# Mutating a minibinder against a bacterial acyltransferase

Target acyltransferase: MGLRAWLANDLAPLALIHPRLRRLLLNCAGAHIGKAGIMHGGTYGGSLSGLRIGDGTYINTGVSLHPTGGISIGANVALGPGVSIFTGTHDIGPATRRAVSPPHFQPVAIGDGCWLGANVVVHPGITIGPGCVIASGSIVTADCAPNGLYAGAPAVRKRELDP

Starting 91-residue binder: SSEEIEEKARALLRELKEKAEKLKNSGEFEEFKKKHPHAYVVLAVMVNDTLSQDPDSDDFNDPDDYSYVFYLYGMIMTLADKYGLLPVIEN

The predicted pose of the binder on its target:
């Protein structure tokens, strides 16, 4: 187990670690985190060099981030507890091995001011425009245009939000 | 009072910066790095973060800044004690 993986997944997630120290440890592990509040219990898979988090953002407990393909989270974003963001996937192969190797990665971008509810899942390659609200439990499988309320599995735009 | 807590936090940060400087410049800290590389990284991150802060800054006015200083002091002193580094920072 390498030092970067140990810092990110064994130490930083502990509840005893102060939020400011947590982001410093994650940045030591390769992330690019601004002045954000990051709660305990998170999981950080793959290389953290692709993880960017803007100022004023709040990451609640138990969030799972897999930034190998690049995760960009803007300013003043709120991620609810248990949110998962993936950048890696496999092509679907024959019945003898559905997950074809090697995996491939597609970046995820979350615009400024978004609010993702608890246990939202974001698929690889998704762009969520600024000012969106994603209801708890939603699975985001398509890009979200700005200033919308999205809900469901798959998530669909439910209404317009004022800017 | 919030003014009393702020004054205490600023004073504690000044004290902690002096201790952090002594530790960072010591041969004992270099030996610690060799013996305990994971613990060294944790302590070094806290030492460097301590040294990066300015207790006389007007921007040092948020209760979260004060609580972080108290946290840093406790953690640094506890780790220094655990690994035999207190003599370096108390003389």
């Amino acid at each position: 187990m390498g030092l970067r993986a140990w810092l990110a997944n064994d130490l930083a997630p502990l509840a005893l670690i102060h939020p400011r120290l947590r982001r410093l440890l994650l940045n030591c592990a390769g992330a690019h985190i601004g002045k954000a509040g990051i709660m305990h219990g998170g999981t950080y898979g793959g290389s953290l060099s692709g993880l960017r988090i803007g100022d004023g953002t709040y990451i609640n407990t138990g969030v799972s981030l897999h930034p190998t393909g690049g995760i960009s989270i803007g300013a003043n974003v709120a991620l609810g507890p248990g949110v998962s963001i993936f950048t890696g996937t496999h092509d679907i192969g024959p019945a003898t091995r559905r997950a074809v190797s090697p995996p491939h990665f597609q970046p995820v971008a979350i615009g400024d001011g978004c609010w993702l509810g608890a246990n939202v899942v974001v698929h690889p390659g998704i762009t969520i425009g600024p000012g969106c609200v994603i209801a708890s439990g939603s699975i985001v499988t398509a890009d979200c245009a700005p200033n919308g309320l999205y809900a469901g599995a798959p998530a669909v735009r439910k209404r317009e939000l004022d800017p | 009072s919030s003014e009393e807590i702020e004054e205490k936090a600023r004073a504690l940060l000044r004290e902690l910066k002096e201790k952090a400087e002594k530790l960072k410049n010591s041969g004992e800290f270099e030996e610690f790095k060799k013996k305990h590389p994971h613990a060294y990284v944790v302590l070094a991150v806290m030492v460097n973060d301590t040294l990066s802060q300015d207790p006389d800054s007007d921007d040092f006015n948020d209760p979260d800044d004060y609580s972080y200083v108290f946290y840093l002091y406790g953690m640094i002193m506890t780790l220094a004690d655990k690994y035999g580094l207190l003599p370096v920072i108390e003389n």

The site is a largely hydrophobic, helical patch. Binder helix 3 lies against target L3, W6, L7, L11, L21, L24 and L25, with its D49 forming a salt bridge to target R20. Binder helix 4 meets the target's L16–H18 loop, R20 and L21.

Every structure and outcome here is computed, not measured. Each round is compared with the working design, the best so far. Mutations are always in the binder.

## Round 1: D49->S + Y71->F

What happens to binding if we introduce this pair?

Result: Predicted binding decreases. No reliable pose emerges. Serine lacks the charge that pairs D49 with target R20, and phenylalanine lacks the hydroxyl that presumably bonds Y71 to the backbone of target L16 and H18. Either loss could be responsible.

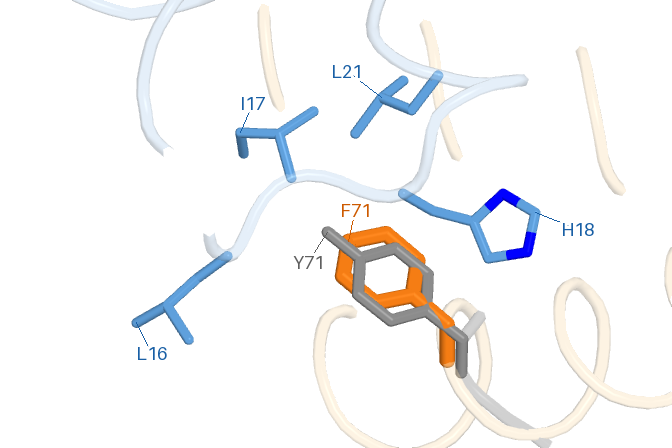
Y71->F beside target L16, I17, H18 and L21, with the old side chain gray, the new orange and the target blue. Dashes in these pictures mark polar contacts in a single prediction; some don't hold up in repeat predictions, and the text doesn't count them.

## Round 2: Y68->H

How would you summarise this variant's effect on binding?

Result: Greatly reduced binding is predicted. Y68, in helix 4, rests against target H18 and R20. Histidine leaves the pose uncertain, perhaps because its smaller, more polar ring covers them poorly.

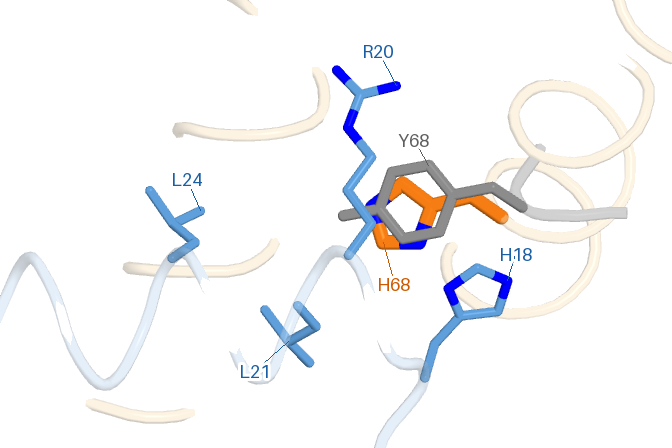
Y68->H beside target H18, R20, L21 and L24.

## Round 3: V45->Y + Y68->V

Say we build in both: gain, loss or no real change?

Result: A large predicted loss. The binder has no dependable placement. Tyrosine may crowd the spot where V45, in helix 3, meets target L24 and L25, while valine may be too short to replace the ring at 68.

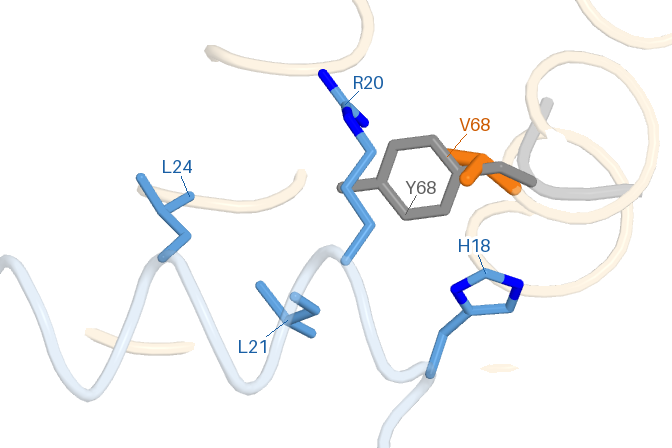
Y68->V beside target H18, R20, L21 and L24.

## Round 4: M46->W + D49->Q + Y68->Q

What happens to binding with these three?

Result: Predicted binding falls sharply. The mutations add bulk where M46 touches target L21, neutralise the partner of target R20 and remove the ring at 68. With no trustworthy pose, blame cannot be divided.

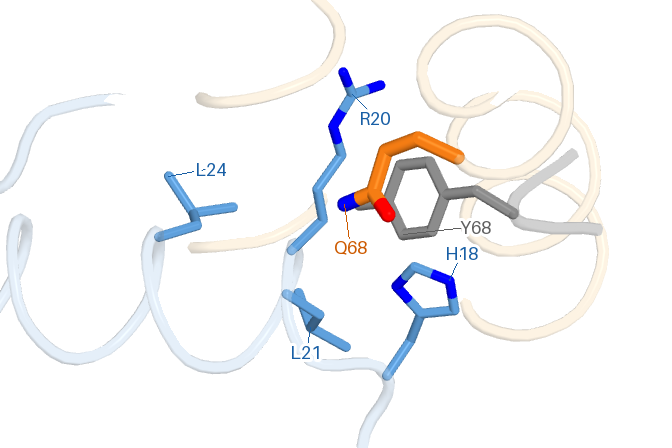
Y68->Q beside target H18, R20, L21 and L24.

## Round 5: L72->Y

What is the consequence for binding?

Result: Enhanced binding is predicted, and this becomes the working design. L72, in helix 4, has no consistent target contact, whereas tyrosine grazes target R20, L21 and L24. The pose shifts: binder V45 reaches target L21, and binder S67 and the Y68 backbone hydrogen-bond to target H18. The benefit may come mostly from this reseating.

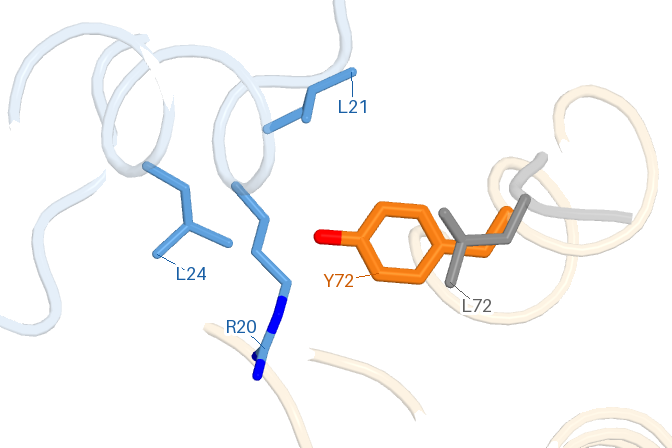
L72->Y beside target R20, L21 and L24.

## Round 6: V45->P + D59->Y

Is this pair a gain, a loss or neither?

Result: A predicted loss. V45 sits against target L21 and L24, but proline, which tends to distort helices, only brushes them, L25 and C28. Loop residue 59 loses its faint contact with target K35. Binder V41 replaces V42 against target W6. Looser hydrophobic packing is a plausible cause.

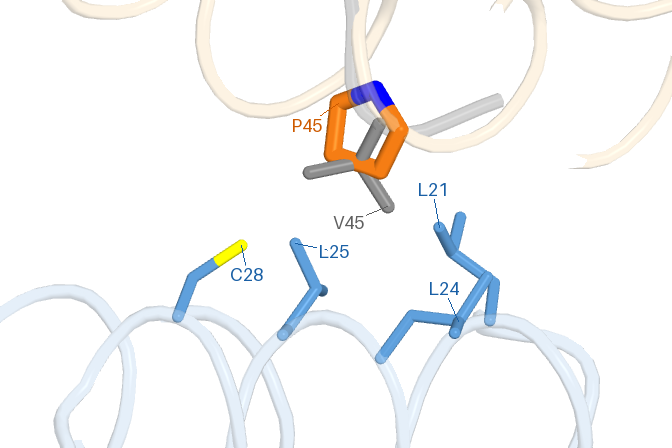
V45->P beside target L21, L24, L25 and C28.

## Round 7: H38->R + D64->E + Y68->F

If we introduce all three, how does binding respond?

Result: Predicted binding increases, and all three are carried forward. In helix 3, the longer R38 keeps histidine's contact with target W6, gives up L3 and hydrogen-bonds to the M1 backbone. F68 still lies against target H18 and R20, though its backbone hydrogen bond disappears. Loop residue 64 has no lasting contact either way. The new bond may help, but no mutation is isolated.

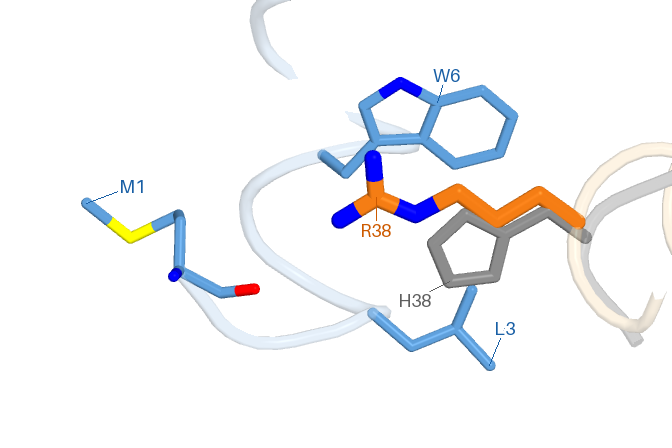
H38->R beside target M1, L3 and W6.

## Round 8: Y72->D

How would you sum up this variant's binding?

Result: Much weaker binding is predicted. The light contacts of Y72 give way to an unresolved pose. Although target R20 is near, a short, charged side chain probably suits neighbouring L21 and L24 poorly.

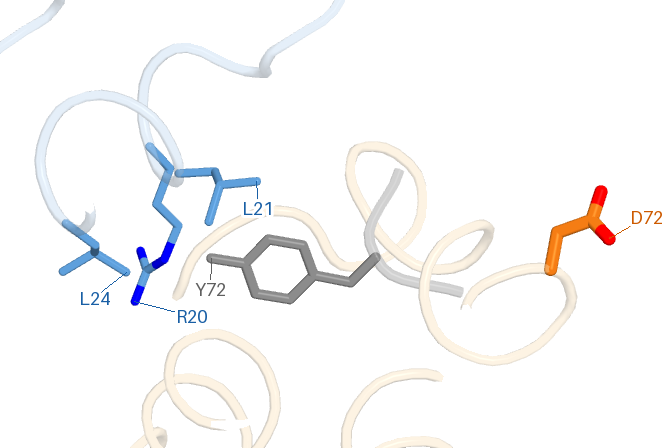
Y72->D, laid onto the earlier design's pose, beside target R20, L21 and L24.

## Round 9: D65->Y

Say we make this swap: gain, loss or no real change?

Result: A predicted loss. Loop residue D65 forms a salt bridge with target K35, while tyrosine merely skims target R20. That touch apparently cannot replace the charge pair.

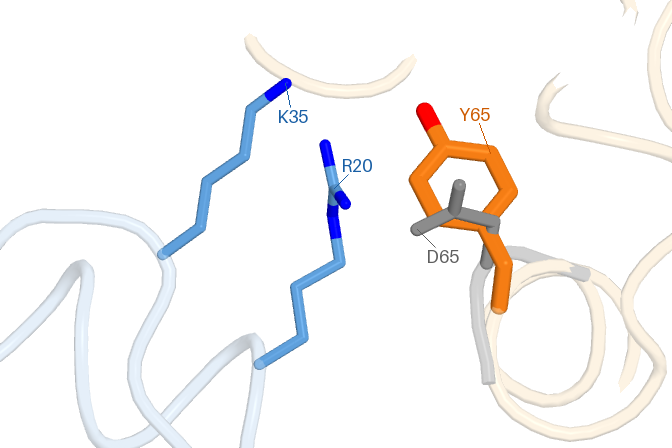
D65->Y with target R20 and K35.

## Round 10: D49->W + F68->W

What do two tryptophans do to binding?

Result: Predicted binding drops steeply. No convincing pose remains. W49 cannot form aspartate's salt bridge with target R20, and W68 may be too bulky against target H18 and R20.

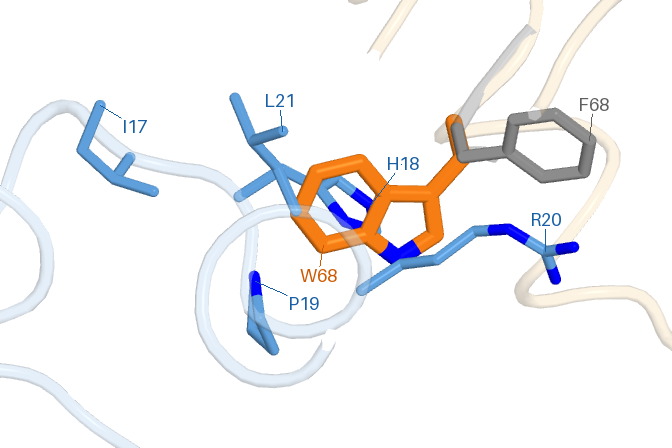
F68->W, laid onto the earlier design's pose, beside target I17, H18, P19, R20 and L21.

## Round 11: Q53->T + P63->E

What is this pair's consequence for binding?

Result: Enhanced binding is predicted, and both loop mutations join the working design. Q53 only grazes target R20, whereas T53 hydrogen-bonds to it. Residue 63 has no stable contact before or after, but neighbouring D62 gains salt bridges to target R20 and R23. The F68 backbone bond to target H18 returns. Replacing proline may free the loop, though either mutation could deserve credit.

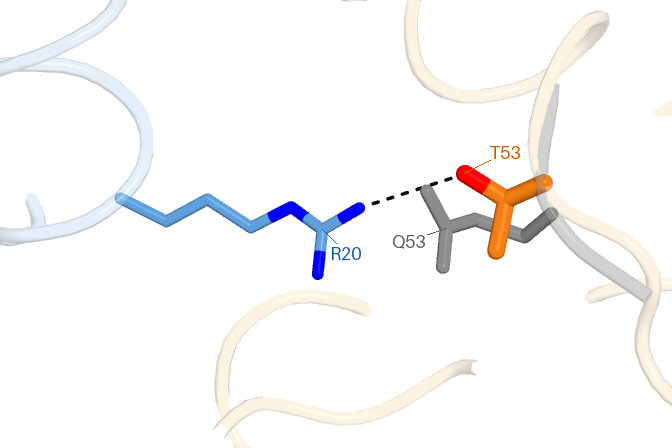
Q53->T beside target R20.

## Round 12: T53->Y + F68->Q

With both in place, is it gain, loss or neither?

Result: A large predicted loss. Y53 leans on target R20 without threonine's hydrogen bond. Q68 still touches target H18 and R20 but loses the backbone bond. Binder D62 loses both salt bridges, and V42 regains target W6. The lost polar contacts probably outweigh that addition.

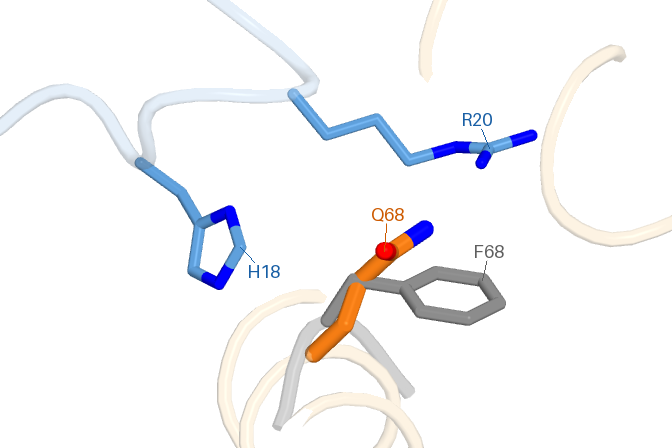
F68->Q beside target H18 and R20.

## Round 13: F68->K

What happens to binding if we introduce lysine here?

Result: Predicted binding decreases greatly. The binder finds no reliable position. A flexible, positive chain replaces the flat ring against target H18 and R20, and the arginine may repel it.

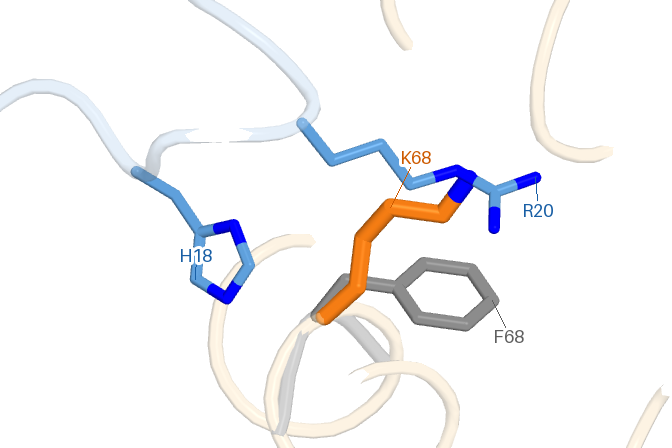
F68->K, laid onto the earlier design's pose, beside target H18 and R20.

## Round 14: D59->E + F60->S + Y72->A

How would you summarise binding for this variant?

Result: Reduced binding is predicted. All three positions lose their contacts: 59 with target K35, loop residue 60's backbone bond with R20, and 72 with R20, L21 and L24. Binder D62 loses its salt bridges, and V45 trades target L21 for C28. Binder D65 now pairs with target R20 and F68 reaches target L21, apparently too little compensation.

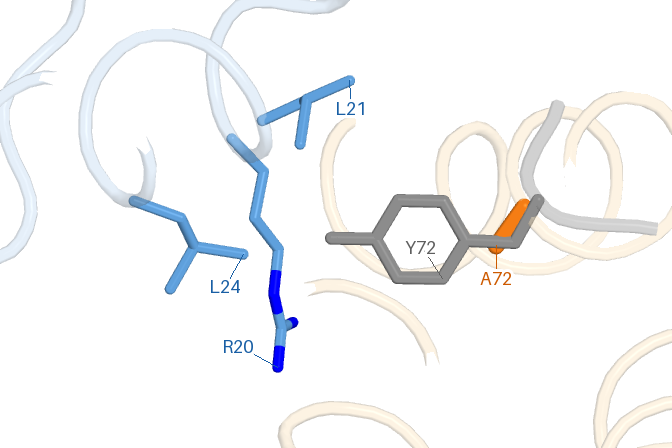
Y72->A beside target R20, L21 and L24.

## Round 15: F60->M + S67->R + Y71->Q

Say we combine these: gain, loss or no real change?

Result: A large predicted loss. All three original residues form hydrogen bonds: the F60 backbone to target R20, S67 to target H18, and Y71 to the target's L16 and H18 backbone. Bulk at 67 or losing the ring at 71 could be disruptive, but the pose is too uncertain to tell.

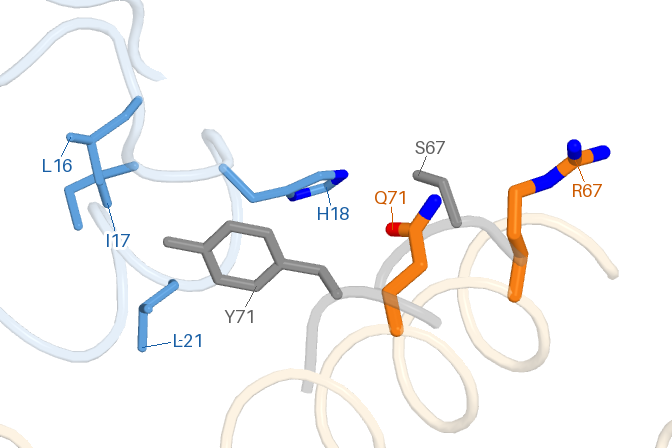
Y71->Q and S67->R beside target L16, I17, H18 and L21.

## The resulting design

The best design comes from round 11 and carries H38->R + Q53->T + P63->E + D64->E + Y68->F + L72->Y. It is predicted to bind far better than the start, with a confidently modelled interface.

Final sequence: SSEEIEEKARALLRELKEKAEKLKNSGEFEEFKKKHPRAYVVLAVMVNDTLSTDPDSDDFNDEEDYSFVFYYYGMIMTLADKYGLLPVIEN

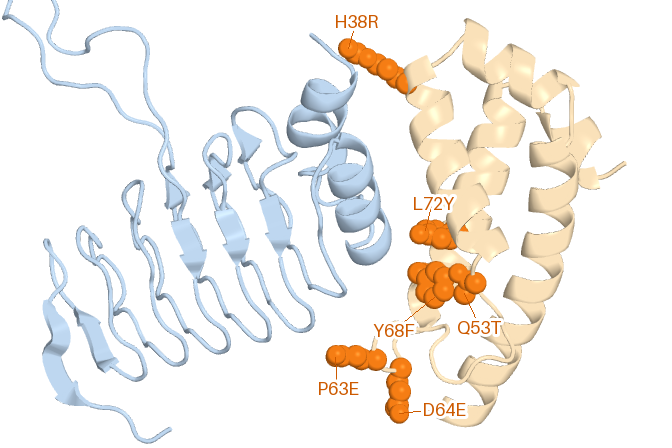
The final complex, with the target pale blue, the binder pale orange and side chains that differ from the start as orange spheres.

## What this target wants

The predictions favor hydrophobic side chains on binder helix 3, with V41, V45 and M46 covering target L3, L7, L21 and L24. Beside them, R38 reaches target M1 and W6.

Target R20 is the polar hub, held by the binder's acidic D49 and D62, small polar T53 and the F60 backbone. D62 also pairs with target R23.

On helix 4, the predictions favor phenylalanine or tyrosine at 68 and tyrosine at 72, with S67 and Y71 hydrogen-bonding to the target's L16–H18 loop.

The clearest choices to avoid, each tested alone, are histidine or lysine at 68, aspartate at 72 and tyrosine at 65. Replacing V45, D49 or Y71 also lowers predicted binding whenever tried, though always alongside other mutations, so that warning is less certain.